# Mutating a minibinder against an aculeate nicotinamidase

The target is a nicotinamidase from Aculeata, the group that includes bees, ants and stinging wasps; the sequence may cover just one domain. The binding site is a surface of helices and loops, approached by an 87-residue minibinder.

Target sequence: MEVKCNQSTVVEKKKWSIEKFLAEFDLSEKDGNLNYANFHSICVTLFYPNEIKQDEWRIREIFCSFDLNKDGILQQQEWKTFCDWLRVILEPVDALLIVDIQNDFIDGSLALRTCEAKQDGIDVVEPINYLLKNGLFDKIIYSLDWHPENHISFYENLHLRELHPDSKVTKDNAKLFDTVVFADPYLEQILWPKHCVMNTWGSQLHKDLLITPNSVQVRKGQNSDMDAYSVFYNNNYKKTMELQKILNELGVTRIFVCGLAYDVCVKFTCLDGLQLGHAVAVIDDCCRGVSVPNIEKTKKLIHENGGLITNSHDVLEMINEGKRSLIMSHQIAKTMICCHAANCMN

Starting binder: MSREEFLKKLAEEFFEQFLEYFFDFSSFRYGNPTYDEEDLYQLALRFLRHYVLRHPGGPSRFSGLSDSDIEFIARQILDRFIDRVSN

Every structure and outcome here comes from a prediction, a presumably reasonable guess that nobody has measured.

At the outset, the binder's first helix lies against the target's Lys239, Gln244 and Leu276. The following loop reaches the target's His278, Thr335 and Met336, and the second helix meets its Tyr237, Leu271, Asp272 and Gln275. Each mutant is built from the best binder so far, the incumbent, and compared with it.

## p.Arg29Tyr

The mutation p.Arg29Tyr ranks lower and is dropped. In the loop after helix 1, the binder's Arg29 rests against the target's His278 and hydrogen-bonds to it. The mutant cannot be placed reliably, so its contacts are unknown. A rigid, neutral ring may be a poor substitute for arginine's flexible, charged reach.

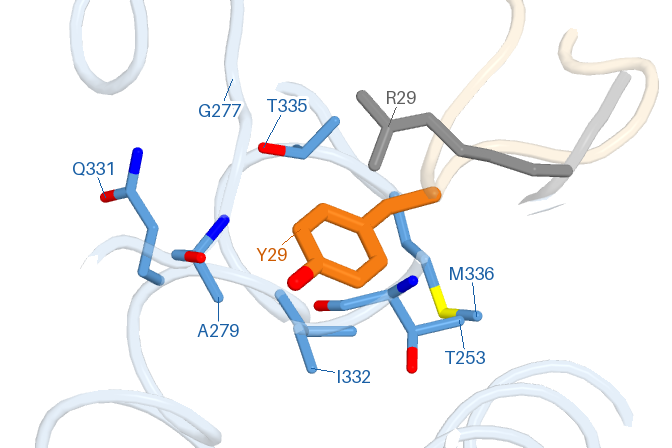
The p.Arg29Tyr mutant laid onto the earlier pose near target Gly277, Ile332 and Thr335, with the old side chain gray, the new one orange and target residues blue. Only one of the repeated predictions is pictured each time, with dashes for its possible hydrogen bonds; the description keeps to bonds found in a majority of the models.

## p.Tyr21Phe

Predicted affinity is higher with p.Tyr21Phe, which becomes the incumbent. Tyr21, in helix 1, lies against the target's Leu276; phenylalanine keeps that contact and adds Gln275. The hydroxyl has no hydrogen bond to the target, so removing it plausibly lets the ring settle without burying an unpaired polar group.

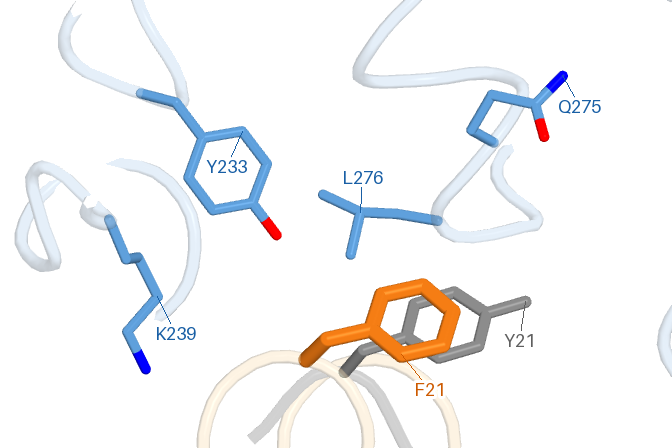
The p.Tyr21Phe site, with target Gln275 and Leu276.

## p.Tyr30Met

With p.Tyr30Met there is a predicted loss, and tyrosine stays. This loop residue covers a largely nonpolar target patch made of Val88, Thr253, Ile332 and Met336. Methionine reaches only Val88. It is hydrophobic too, but probably too narrow to span the surface.

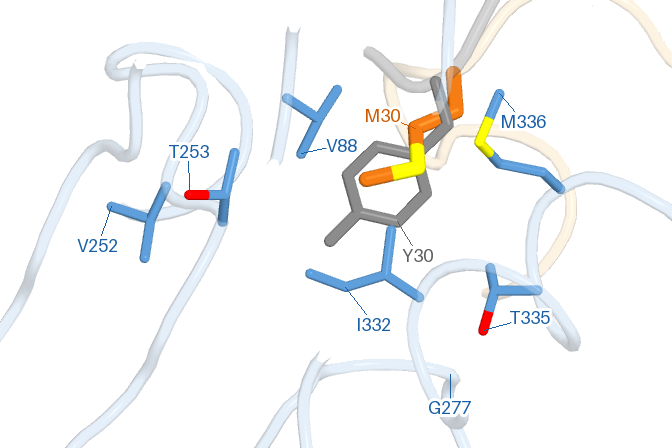
The p.Tyr30Met site, with target Val88, Thr253, Ile332 and Met336.

## p.Asp39Pro

The p.Asp39Pro mutant comes out behind in the prediction and is set aside. Asp39, in helix 2, touches the target's Cys338 and hydrogen-bonds to its His340; proline retains only Cys338. The binder also shifts, and its Leu43 leaves the target's Cys339. Proline lacks the amide hydrogen that helices use, so backbone strain may contribute.

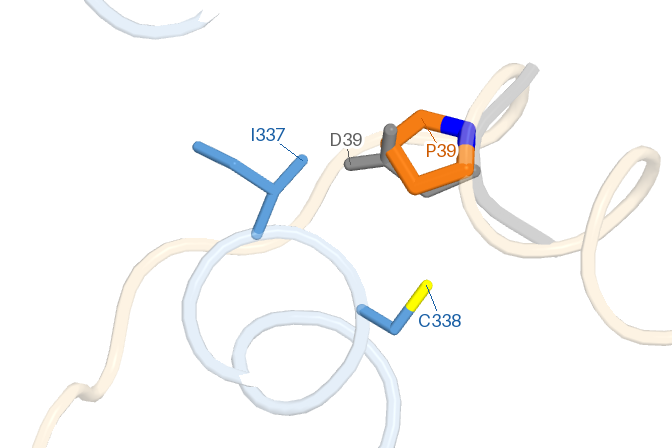
The p.Asp39Pro site near target Ile337 and Cys338, with the old binder laid onto the new pose.

## p.Phe21Ser

The predicted effect of p.Phe21Ser is strongly negative, so phenylalanine remains. Its ring sits on the target's Gln275 and Leu276, whereas the serine mutant has no dependable placement. Taken with the tyrosine result, this suggests that the position needs a large nonpolar surface.

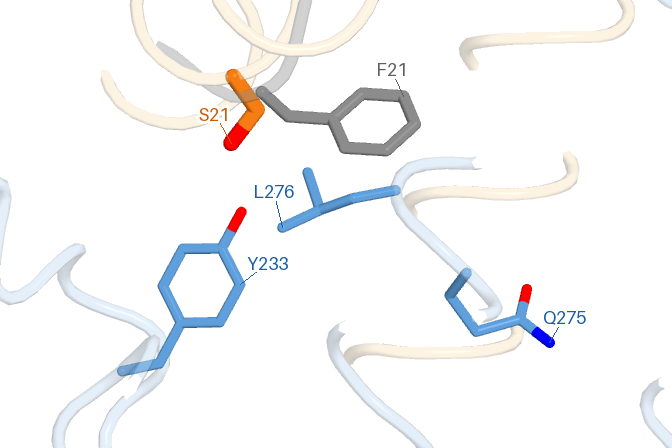
The p.Phe21Ser mutant laid onto the earlier pose, near target Tyr233, Gln275 and Leu276.

## p.Tyr30Trp

Predicted affinity is essentially unchanged by p.Tyr30Trp, and the incumbent stands. Tryptophan covers the same target residues as tyrosine and extends to Thr335. The patch seems to accommodate a larger ring without rewarding it.

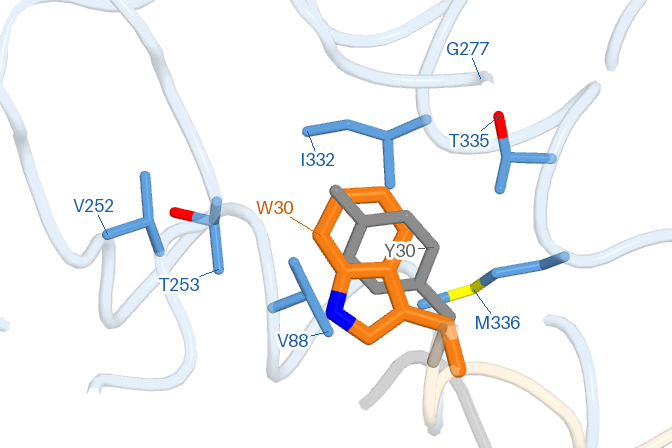
The p.Tyr30Trp site, with target Val88, Ile332, Thr335 and Met336.

## p.Pro56Ser

A large predicted gain follows p.Pro56Ser, which is carried forward. Pro56, in the loop after helix 2, leans on the target's Tyr229 and Phe268. Serine makes no lasting contact with the target, and the binder's Leu43 loses the target's Cys339. These contacts do not explain the gain. Releasing proline's backbone constraint might let the binder sit better, but that is conjecture.

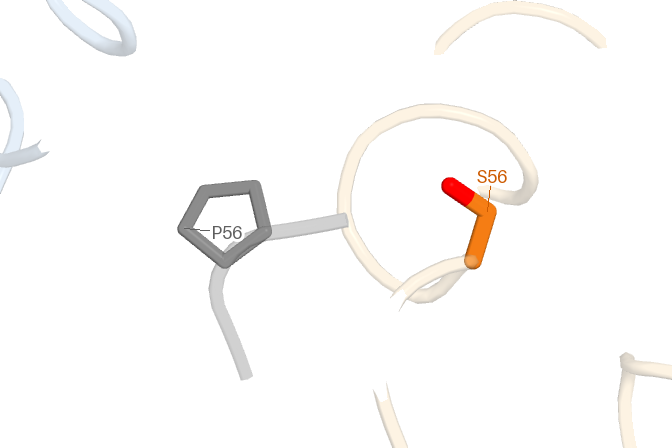
The p.Pro56Ser site, with the old binder laid onto the new pose and no target residue near enough to draw.

## p.Tyr51Met

The p.Tyr51Met mutant ranks higher and takes over as incumbent. Both side chains, in helix 2, lie against the target's Tyr237. The new contacts are elsewhere: binder Gln17 meets target Lys238, and binder Leu53 meets target Leu271. A slimmer, flexible side chain may keep the nonpolar contact while letting both helices approach more closely.

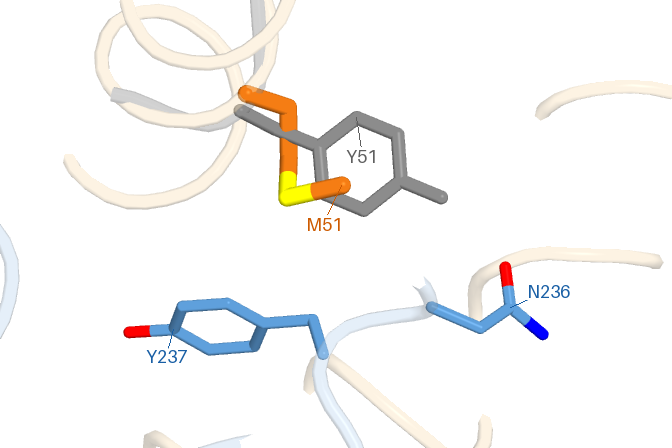
The p.Tyr51Met site, with target Asn236 and Tyr237.

## p.Asp24Trp, p.Ser27Gln and p.Phe28Gln

Together, p.Asp24Trp, p.Ser27Gln and p.Phe28Gln lower predicted affinity, and none is kept. All sit in helix 1. Asp24 forms a salt bridge to the target's Lys239 and hydrogen bonds to its Tyr233 and Gln244. Tryptophan trades these for a hydrogen bond to Thr240 and packing from there to Asn248.

Ser27 hydrogen-bonds to the target's Asn248, which glutamine only grazes. Gln28 replaces the ring's packing on target Gly277, His278 and Thr335 with a hydrogen bond to His278. Elsewhere, binder Phe25 gains target Gly277, while binder Arg54 loses its bond to the backbone of target Asn234. The disrupted polar network is a plausible cause, though no single mutation can be blamed.

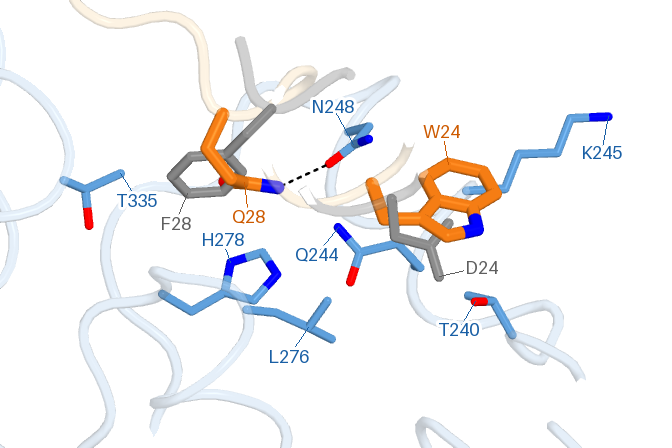
The p.Phe28Gln and p.Asp24Trp sites, with target Thr240, Gln244, Asn248 and His278.

## p.Ser60His

The p.Ser60His mutant ranks about level with the incumbent and is not adopted. Both loop residues make a backbone hydrogen bond with the target's Glu188, and histidine also rests against it. The extra side-chain contact appears to add little.

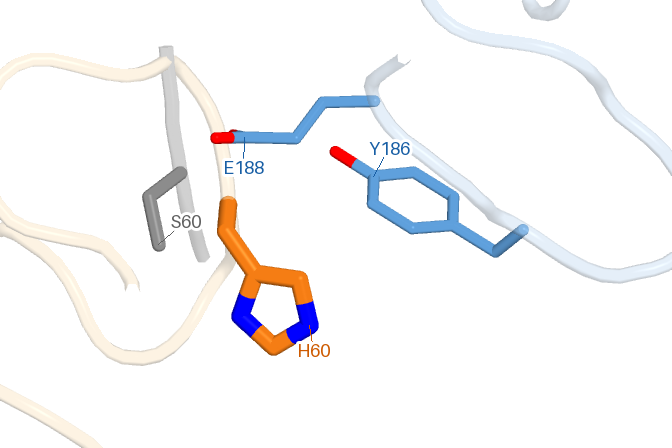
The p.Ser60His site, with target Tyr186 and Glu188.

## p.His50Tyr

The predicted effect of p.His50Tyr is neutral, so histidine stays. His50, in helix 2, nestles against the target's Tyr237, Leu271 and Gln275 and hydrogen-bonds to its Asp272. Tyrosine preserves this and engages Asp272 further, including its backbone. However, binder Gln17 and Leu53 lose target Lys238 and Leu271, respectively, perhaps cancelling the local benefit.

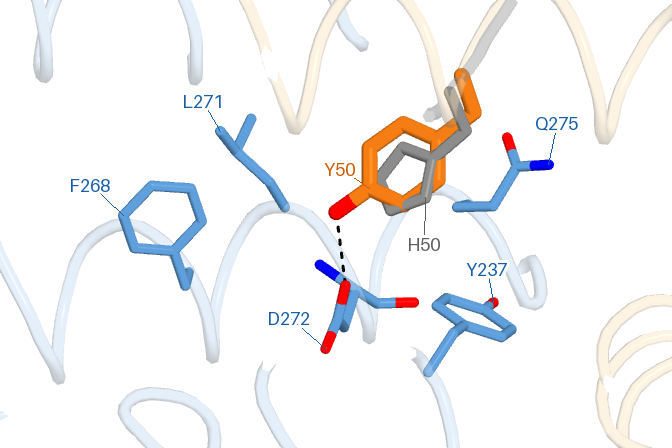
The p.His50Tyr site, with target Tyr237, Leu271, Asp272 and Gln275.

## p.Glu20Gln, p.Phe28Leu and p.Arg54Ile

Combining p.Glu20Gln, p.Phe28Leu and p.Arg54Ile leaves predicted affinity about the same, and the incumbent holds. In helix 1, Gln20 still touches the target's Lys238, now packs against Lys239, and hydrogen-bonds to Thr240 instead of the Lys239 backbone. Leu28 keeps target Gly277 and His278 but loses Thr335. In helix 2, Ile54 retains target Tyr237 and Phe268, giving up arginine's salt bridge to Asp272 and bond to the Asn234 backbone.

The binder's Asp24 also exchanges its salt bridge for contacts with target Thr240 and Leu276, while binder Phe47 and His50 leave target Tyr237. Gains and losses may offset each other, but neither salt bridge looks indispensable.

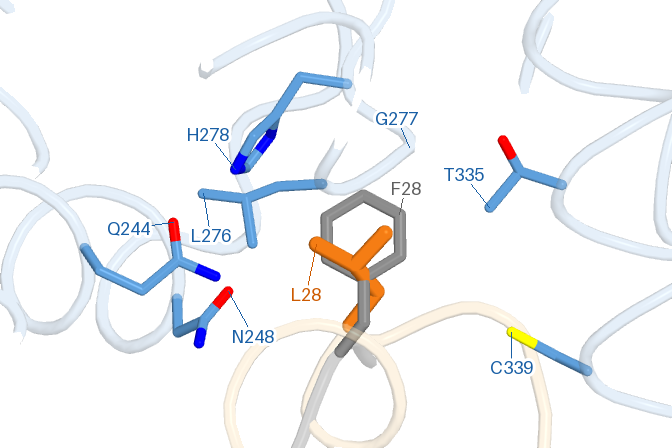
The p.Phe28Leu site, with target Gly277, His278 and Thr335.

## p.Tyr30Phe

With p.Tyr30Phe the prediction hardly moves, and tyrosine is retained. Both rings cover the target's Val88, Ile332, Thr335 and Met336, although binder Ser60 loses its bond to target Glu188. Alongside the methionine and tryptophan results, this suggests that the aromatic face matters more than the hydroxyl.

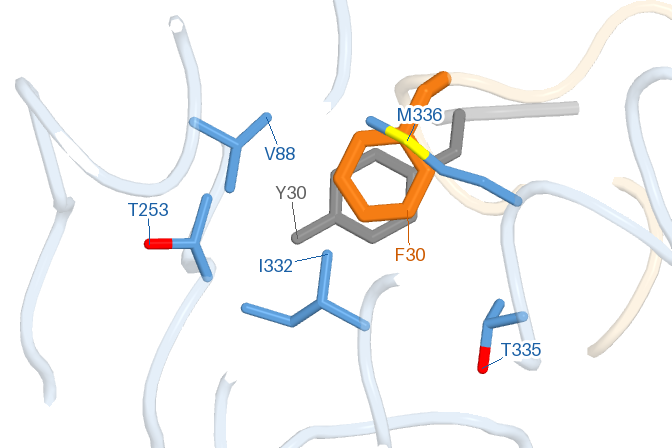
The p.Tyr30Phe site, with target Val88, Ile332, Thr335 and Met336.

## p.Asp39Phe

There is no clear predicted gain or loss from p.Asp39Phe, which is passed over. In the current incumbent, Asp39 touches only the target's Ala342, and phenylalanine adds Cys338. Tolerance of such different side chains suggests a peripheral position, where proline's problem may be its backbone.

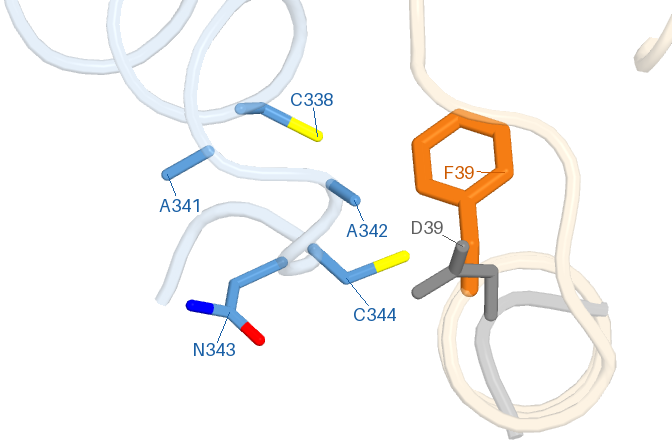
The p.Asp39Phe site, with target Cys338 and Ala342.

## p.Phe28Thr

The p.Phe28Thr mutant comes out ahead in the prediction and becomes the incumbent. At the end of helix 1, threonine gives up the target's Thr335, keeps Gly277 and His278, and adds Leu276. It also hydrogen-bonds to target Gln244 and the Leu276 backbone. Nearby, binder Asp24 reaches Leu276 and binder Ser27 bonds to Gln244.

A short side chain offering both a hydroxyl and a methyl seems to suit this mixed surface. Leucine and glutamine make neither of those hydrogen bonds, though both appear only alongside other mutations.

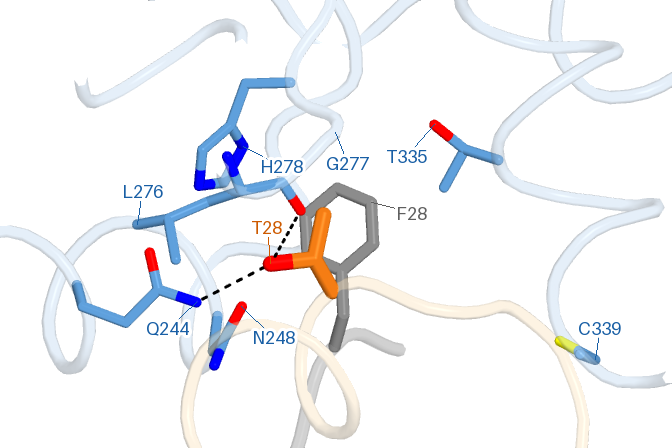
The p.Phe28Thr site, with target Gln244, Leu276, Gly277 and His278.

## p.Phe25Tyr, p.Arg46Lys and p.Ser60Gly

The joint predicted effect of p.Phe25Tyr, p.Arg46Lys and p.Ser60Gly is positive, and all three are kept. Tyr25, in helix 1, lies on the target's Leu276 just as phenylalanine does. In helix 2, Arg46 bonds to the backbone of target Gln275, while lysine both packs against that residue and hydrogen-bonds with it more extensively. In the loop, Gly60 bonds to target Glu188 through the backbone, replacing serine's hydrogen bond.

Binder Arg61 gains a backbone bond with target Tyr186, while binder Glu20 and Leu53 lose target Lys238 and Leu271, respectively. Lysine's fit or glycine's flexibility could help, but the credit cannot be divided.

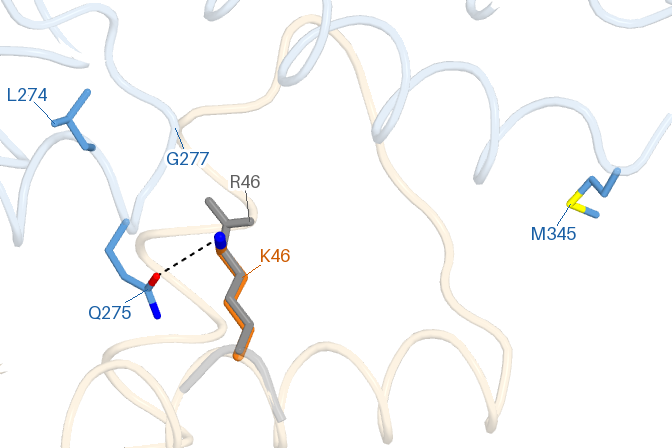
The p.Arg46Lys site, with target Leu274, Gln275 and Gly277.

## p.Pro33Val

The p.Pro33Val mutant ranks much like the incumbent and is left aside. Pro33, in the loop between helices 1 and 2, only brushes the target's Cys339, and valine has no persistent contact. The position probably contributes little to the interface.

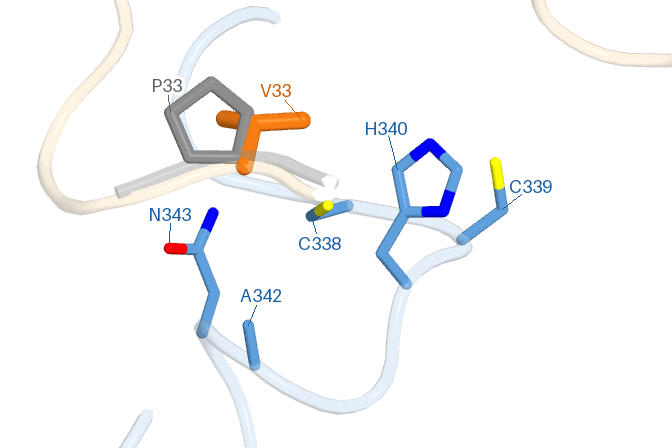
The p.Pro33Val site, with target Cys338, Cys339 and His340.

## The resulting binder

The best design carries p.Tyr21Phe, p.Phe25Tyr, p.Phe28Thr, p.Arg46Lys, p.Tyr51Met, p.Pro56Ser and p.Ser60Gly. It ranks far higher than the start, and its interface is predicted with confidence.

Final binder: MSREEFLKKLAEEFFEQFLEFFFDYSSTRYGNPTYDEEDLYQLALKFLRHMVLRHSGGPGRFSGLSDSDIEFIARQILDRFIDRVSN

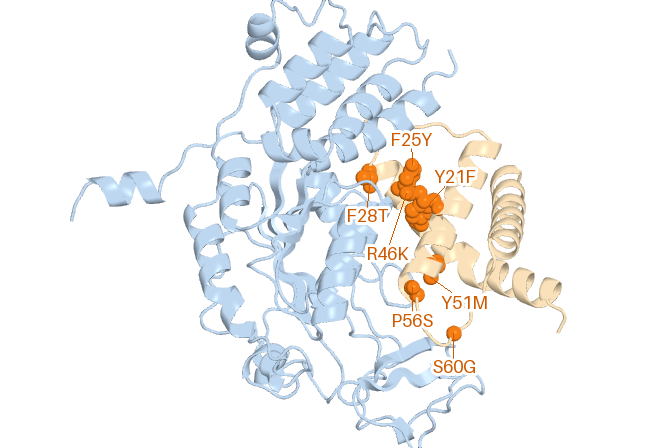
The final complex, with the target pale blue, the binder pale orange and the side chains that differ from the start as orange spheres.

## What this target wants from a binder

The predictions favor nonpolar contacts bordered by hydrogen bonds. Binder position 21 does best with phenylalanine against the target's Gln275 and Leu276, with another ring at 25 beside it. Position 30 favors an aromatic ring over the target's Val88, Ile332 and Met336. At 28, the predictions prefer small, polar threonine, which joins binder Asp24 and Ser27 around the target's Gln244.

On helix 2, the modelled interface uses methionine at 51 against the target's Tyr237, a hydrogen-bonding ring at 50 toward its Asp272, and Lys46 against its Gln275. Binder Arg54 spans target Tyr237 and Phe268, although isoleucine is tolerated in combination. In the following loop, serine is strongly favored over proline at 56, and the backbone at 60 and 61 meets the target's Glu188 and Tyr186.

The predictions disfavor serine at 21, tyrosine at 29, methionine at 30, proline at 39, and the combination of tryptophan at 24 with glutamines at 27 and 28. Simply enlarging the side chain at 30, 39, 50 or 60 adds local contact without a predicted gain in affinity.